# Nanobody variants against an HNH endonuclease signature motif containing protein

The target is an HNH endonuclease signature motif containing protein.

Target sequence: MSKKEIRQQFRNSVFKRDNFTCQVCHTQQPEELLDAHHITDRNEMPNGGYVAENGITVCKGSCHMKVEKFHISEGKEWEPNLHPDDLYKRIGSNKELAIQKSEAL

Starting nanobody (VHH), numbered sequentially along the chain: ELQLVESGGGLVQAGGSLTVSCAASGFTDDDYIEHWSRQAPGKERELVATIDEDGNTDYADTVKGRFTISRDNAKNTLYLQMNSLKPEDTAMYYCARYDKDDDGRIYWGQGTQVTVSG

Predicted structure:
Amino acid sequence: MSKKEIRQQFRNSVFKRDNFTCQVCHTQQPEELLDAHHITDRNEMPNGGYVAENGITVCKGSCHMKVEKFHISEGKEWEPNLHPDDLYKRIGSNKELAIQKSEAL
Amino acid sequence: ELQLVESGGGLVQAGGSLTVSCAASGFTDDDYIEHWSRQAPGKERELVATIDEDGNTDYADTVKGRFTISRDNAKNTLYLQMNSLKPEDTAMYYCARYDKDDDGRIYWGQGTQVTVSG
Repeated sequence: MSKKEIRQQFRNSVFKRDNFTCQVCHTQQPEELLDAHHITDRNEMPNGGYVAENGITVCKGSCHMKVEKFHISEGKEWEPNLHPDDLYKRIGSNKELAIQKSEAL
Repeated sequence: ELQLVESGGGLVQAGGSLTVSCAASGFTDDDYIEHWSRQAPGKERELVATIDEDGNTDYADTVKGRFTISRDNAKNTLYLQMNSLKPEDTAMYYCARYDKDDDGRIYWGQGTQVTVSG
């Protein structure tokens, strides 16, 4: 399976679970206005972490940039209630489960 | 082959202005969050300004209203315009690119020194 197909399957699974609704601003959007954000970054996950248990739906642009603050600051900064732990809780997951599912990829 | 090269750093008097630049090469995708961070001696690196692929920007409170991040896509170059500089802005300034859609890596430049005297 190509990287493009893996990424699309990941996006589809995340968006379907979240009913195409941004988990930051809670607005339902067309797929082309959404991103599937990796809660734990790809380079820290087995097989890149392309499992729904590691993904969360966000609007492209501002909402996605808010959740990425943790990653681009190397874990030093985040918006209130948008730490990876908060994001995992929001989708009914956790880092350990996401790792376990990612190992089966 | 992927490179980010900062330039334009130097010594400037308090209250002065300076623009630092970051030339990118070897990057084939254009779906990056780009940012400037800075590190003063003995301190941790801190996020200064960010710009996403759609042009949305964000700034640290300590630089808001004084610094402007911008991008020239034709030159593949990121800029940080720094006005009303203070001695507290003295730091090594790094540009970076974060690939939010592919490998999740942050690519860093080597830094350019900005020193504000006075």

All structures and binding changes described here are computational predictions, not experimental observations.

## Design 1: D58N

The binder's D58, in CDR2, forms a salt bridge with target K69 and lies near the like charge of target E79. Its mutation to asparagine is strongly disfavored by the calculation, and the starting design remains the current lead.

The variant cannot be placed reliably on the target. Asparagine keeps the shape of aspartate but drops the charge, so the starting design may depend on the attraction to K69.

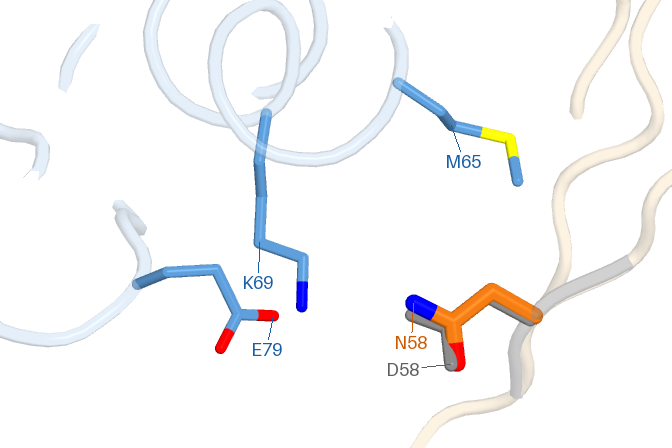
D58N laid onto the lead's pose, with the old side chain in gray, the new one in orange and target M65, K69 and E79 in blue. Each close-up shows one of several predicted models, with close polar atoms joined by dashes; some don't hold up in repeat predictions, and the text doesn't count them.

## Design 2: T50R

T50, in the binder's CDR2, only grazes target M65 and I72. With arginine here, the modelled interaction gets much weaker, and the mutation is dropped.

No dependable binding pose emerges. A long, charged side chain probably cannot fit beside these hydrophobic target residues.

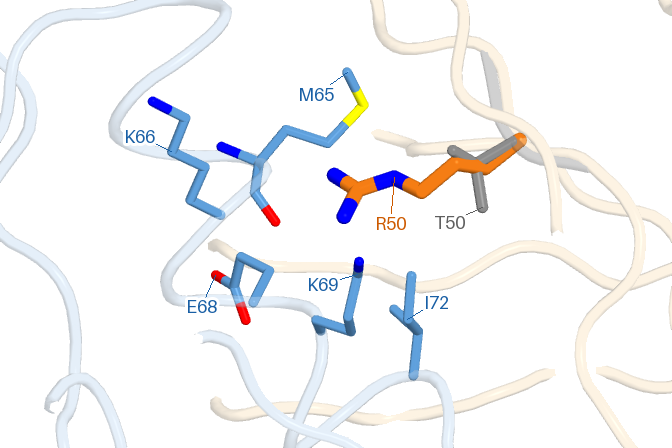
T50R superimposed on the lead's pose, beside target M65, K66, E68, K69 and I72.

## Design 3: G104Y

G104, in the binder's CDR3, makes marginal contact with target D41 and N43. The predicted effect of tyrosine is strongly negative, so the starting design stays in the lead.

The complex is too uncertain for its contacts to be read. There may be no room for a ring, or the loop may need a backbone shape that glycine adopts more easily than other residues.

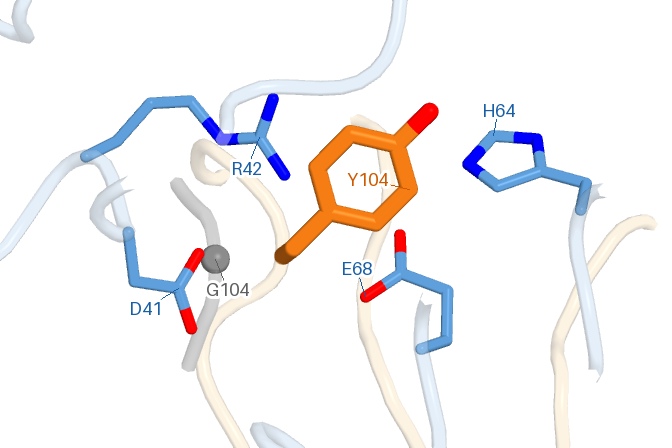
G104Y overlaid on the lead's pose, with target D41, R42, H64 and E68.

## Design 4: D101E

The binder's D101, in CDR3, sits at the edge of contact with target R7, R42 and Y50. Glutamate is favored by the calculation, and this design becomes the current lead.

E101 forms a salt bridge with R7, although it also approaches the acidic target residue D35. The extra methylene group likely gives the same negative charge enough reach to pair with the arginine.

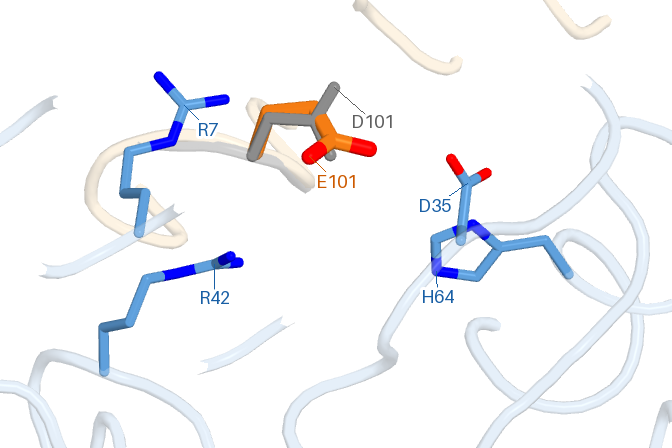
D101E among target R7, D35, R42 and H64.

## Design 5: T50S

In the current lead, the binder's T50 rests against target I72. Serine removes its methyl group and keeps the hydroxyl. The modelled interaction gets stronger, and T50S is carried forward with D101E.

S50 only brushes target M65 and I72. Elsewhere, binder N56 now packs against target G61, binder D103 makes a backbone-to-backbone hydrogen bond with target N43, and binder E101 is no longer close to target D35. A smaller residue may let the two surfaces settle together better, even as its own contact fades.

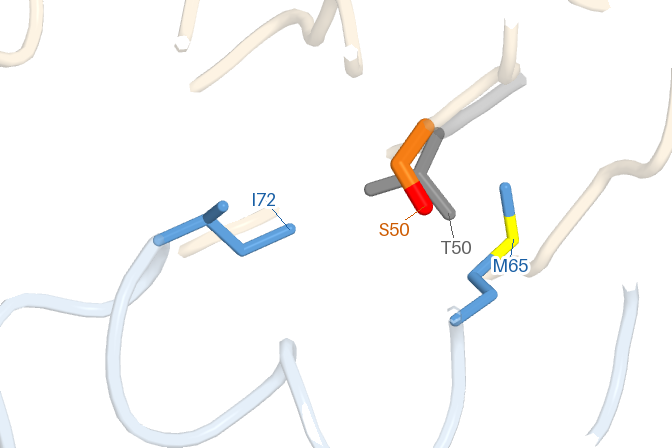
T50S next to target M65 and I72.

## Design 6: D103T

D103, in the binder's CDR3, shares a main-chain hydrogen bond with target N43. The predicted effect of threonine is positive, and the current lead now carries T50S, D101E and D103T.

T103 loses that bond and only skims target R42 and N43, while binder D99 and K100 lose backbone hydrogen bonds to R42. In exchange, binder H35 hydrogen-bonds to the backbone of target I72, and binder L47 gains packing against target S73 and E77. The local contacts do not explain the gain, which may come from a shift across the wider interface.

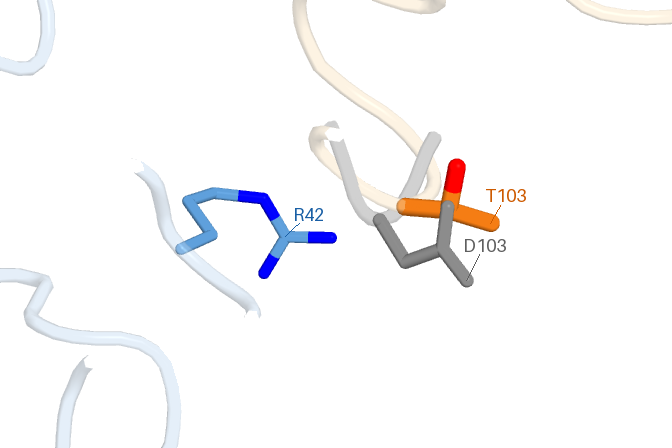
D103T with target R42.

## Design 7: D58L

In the current lead, the binder's D58 remains near target E79 but no longer has its salt bridge to target K69. Leucine leaves the modelled interaction essentially unchanged, and the lead keeps aspartate.

L58 packs against target M65 and K66 and removes the pairing of like charges, with no net benefit. The charge at this position appears to matter less here than in the starting design, perhaps because other contacts now hold the pose.

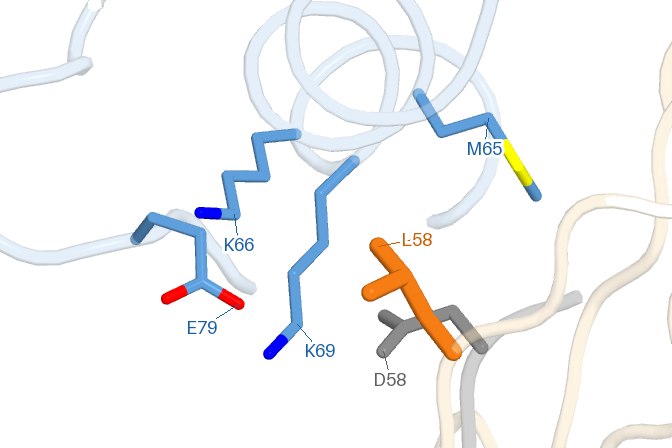
D58L with target M65, K66, K69 and E79.

## Design 8: H35Y

The binder's H35, in CDR1, lies against target I72 and hydrogen-bonds to its backbone. Mutation to tyrosine is disfavored by the calculation and is not kept.

Y35 preserves both interactions, and binder E101 adds a backbone hydrogen bond to target R7. However, the binder's framework residue W108 loses contact with target E74. The larger ring may nudge this part of the interface apart.

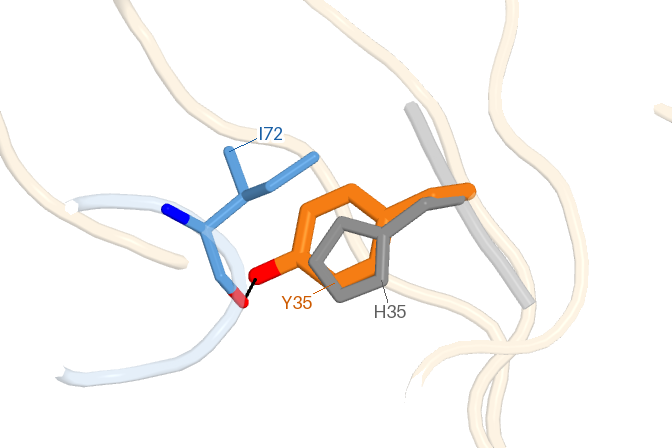
H35Y beside target I72.

## Design 9: Y98T

Y98, in the binder's CDR3, hydrogen-bonds to target D41 and H71 and packs against both, as well as E68 and I72. With threonine in its place, the modelled interaction gets weaker, so the lead retains tyrosine.

T98 scarcely reaches E68 and I72 and makes neither hydrogen bond. Binder L47 also loses its hold on target E77, and binder K100 its packing on E68. New contacts from binder E44 to target K76 and binder N56 to target S62 apparently cannot make up for the missing ring and its far-reaching hydroxyl.

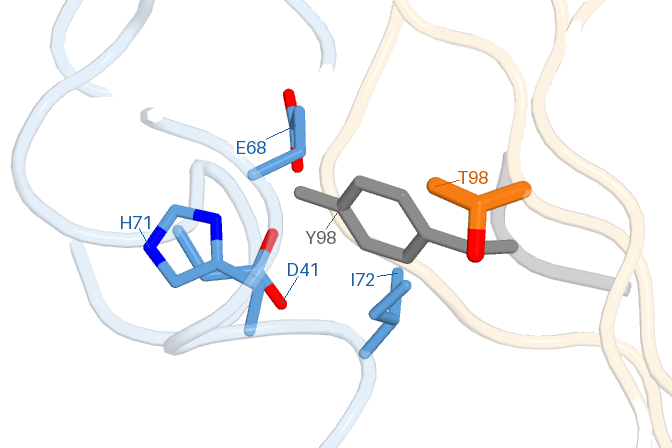
Y98T among target D41, E68, H71 and I72.

## Design 10: T103K

The binder's T103 has only faint contact with target R42 and N43. Lysine has a negative predicted effect, and the current lead stands.

K103 just grazes N43. Binder D102 loses its backbone hydrogen bond to R42, while binder K100 gains one. The long, charged side chain finds no partner and may alter how CDR3 lies along the target.

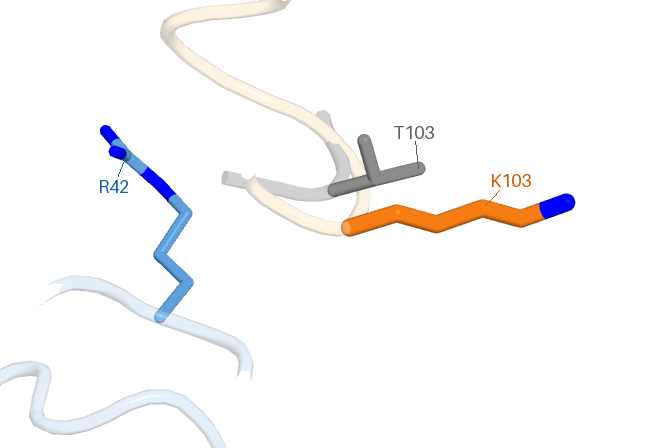
T103K near target R42.

## Design 11: Y98R

This mutation puts arginine in place of the binder's Y98, which packs among target D41, E68, H71 and I72 and hydrogen-bonds to D41 and H71. The calculation disfavors it, and tyrosine stays.

R98 forms salt bridges with D41 and E68 and still lies against H71 and I72, but it comes close to the positive charge of target R42. Binder H35 loses its hydrogen bond to I72 and binder W108 its contact with target E74, although CDR3 gains backbone hydrogen bonds to target R42 and Y50. The fit of a neutral ring seems to be worth more than salt bridges that carry the costs of desolvation and nearby repulsion.

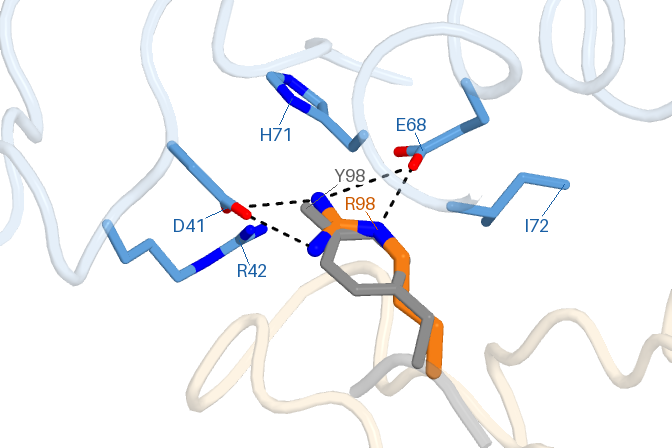
Y98R with target D41, R42, E68, H71 and I72.

## Design 12: S50K

The binder's S50 lightly touches target M65 and I72. The predicted effect of lysine is strongly negative, and the lead keeps serine.

As with arginine at this position, no trustworthy pose is obtained. Both results suggest a tight, largely nonpolar space that cannot take a long, positively charged side chain.

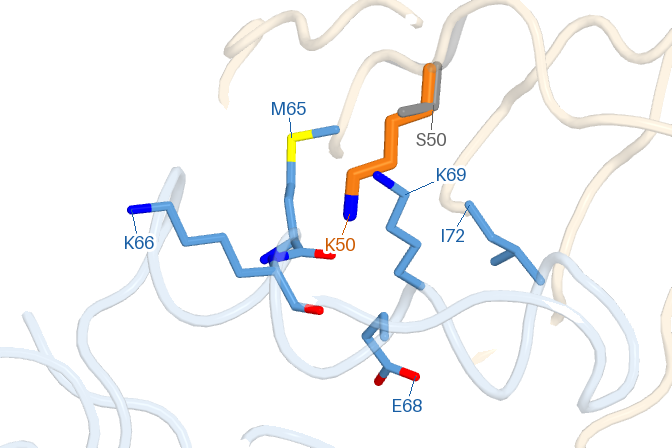
S50K laid onto the lead's pose, beside target M65, K66, E68, K69 and I72.

## Design 13: E101D

In the current lead, the binder's E101 packs against target R7 and forms a salt bridge with it. It also hydrogen-bonds to target H38 and has a backbone hydrogen bond to target R42. On returning to aspartate, the modelled interaction gets weaker, so glutamate is retained.

D101 keeps only the backbone bond, and a neighboring bond to R42 passes from binder D102 to K100. Since the charge is the same, side-chain length is the likely cause, in agreement with design 4.

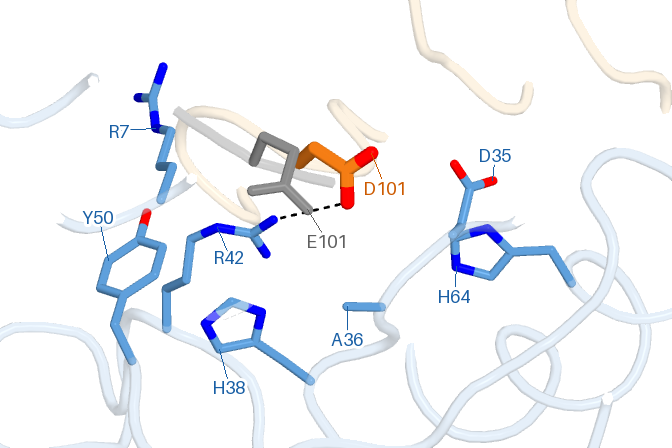
E101D with target residues including R7, D35, H38 and R42.

## Design 14: D58E

The binder's D58 lies near the negative charge of target E79, and glutamate lengthens it by a methylene group. The predicted effect is neutral, and the current lead is unchanged.

E58 hydrogen-bonds to target S62 and packs against target M65 while staying close to E79. As with leucine, added contacts bring no advantage, which suggests that this position contributes little in the current lead.

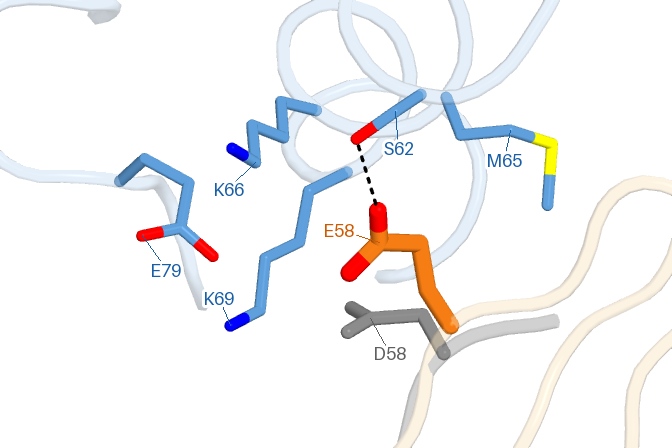
D58E with target S62, M65, K66, K69 and E79.

## Design 15: S50N

Asparagine replaces the binder's S50, which is just within reach of target M65 and I72. The mutation is disfavored by the calculation and is set aside.

N50 packs against both residues, and binder K100 gains a backbone hydrogen bond to target R42. More contact need not mean a better fit: the larger amide may prop the surfaces apart or bury polar atoms against nonpolar side chains.

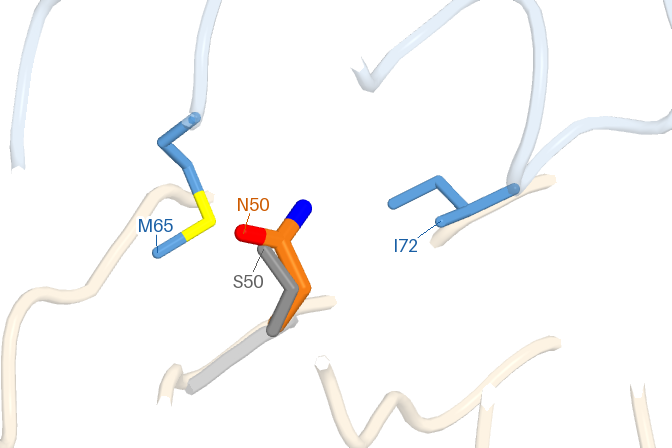
S50N next to target M65 and I72.

## Design 16: T103E

The binder's T103, on the fringe of target R42 and N43, becomes glutamate. The modelled interaction gets weaker, and threonine remains in the lead.

E103 stays just as peripheral and forms no salt bridge with R42, while binder D102 loses its backbone hydrogen bond to that arginine. With aspartate, lysine and glutamate all ranking below threonine, charge of either sign seems unhelpful here.

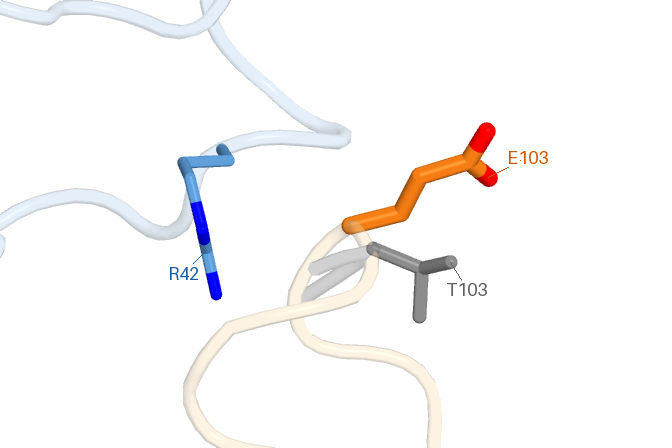
T103E beside target R42.

## Design 17: T103I

Isoleucine keeps the branched shape of the binder's T103, which skims target R42 and N43, but is larger and lacks the hydroxyl. The predicted effect is negative, and the mutation is not carried forward.

I103 makes the same glancing contacts. Binder D99 and K100 gain backbone hydrogen bonds to R42, and binder E101 gains one to target Y50 but loses its packing against target R7. That loss may matter, though the contacts do not clearly explain the preference for threonine.

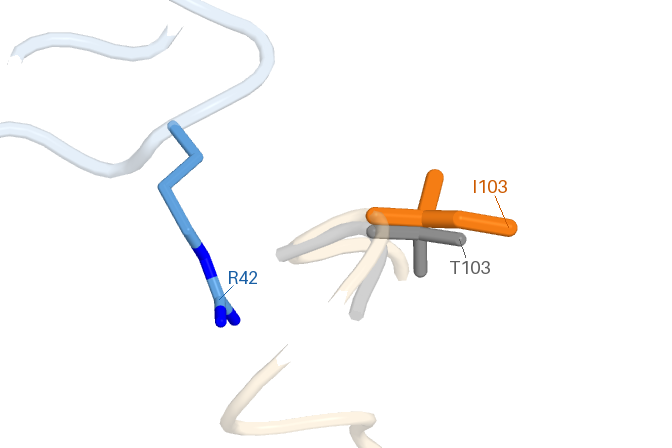
T103I shown with target R42.

## The final design: T50S, D101E and D103T

Design 6 is the best of the series, and the calculation strongly favors it over the starting nanobody.

Final sequence: ELQLVESGGGLVQAGGSLTVSCAASGFTDDDYIEHWSRQAPGKERELVASIDEDGNTDYADTVKGRFTISRDNAKNTLYLQMNSLKPEDTAMYYCARYDKEDTGRIYWGQGTQVTVSG

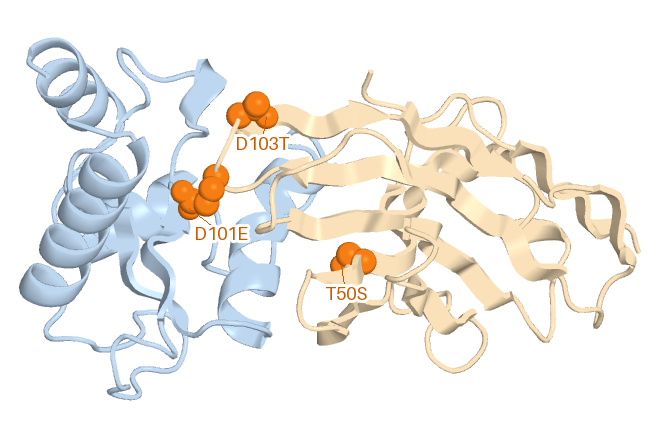
The whole final complex, with the target in pale blue, the binder in pale orange and the side chains of T50S, D101E and D103T as orange spheres.

## What this target wants from a binder

The predictions favor a binder that covers the helical target surface from M65 to S73. Target I72 is central, contacted by binder I33, H35, L47, Y98 and I106. Binder position 98 does best with tyrosine, which combines ring packing with hydrogen bonds to target D41 and H71. Position 35 prefers histidine to the bulkier tyrosine, and position 50 prefers serine, the smallest residue tried.

Along the rest of CDR3, the predictions favor glutamate at 101, long enough to reach target R7 and H38. They also favor small, neutral, polar threonine at 103 and glycine over tyrosine at 104, in a stretch that makes backbone hydrogen bonds to target K3, R42 and N43. In CDR2, position 58 accepts aspartate, glutamate or leucine in the final design, but removing its charge looks risky where it pairs with target K69.

The changes to avoid, by these predictions, are above all long basic side chains at binder position 50 and a bulky ring at 104. Trading Y98 for a short or positively charged residue, shortening E101, and putting a charged or larger hydrophobic residue at 103 are also disfavored.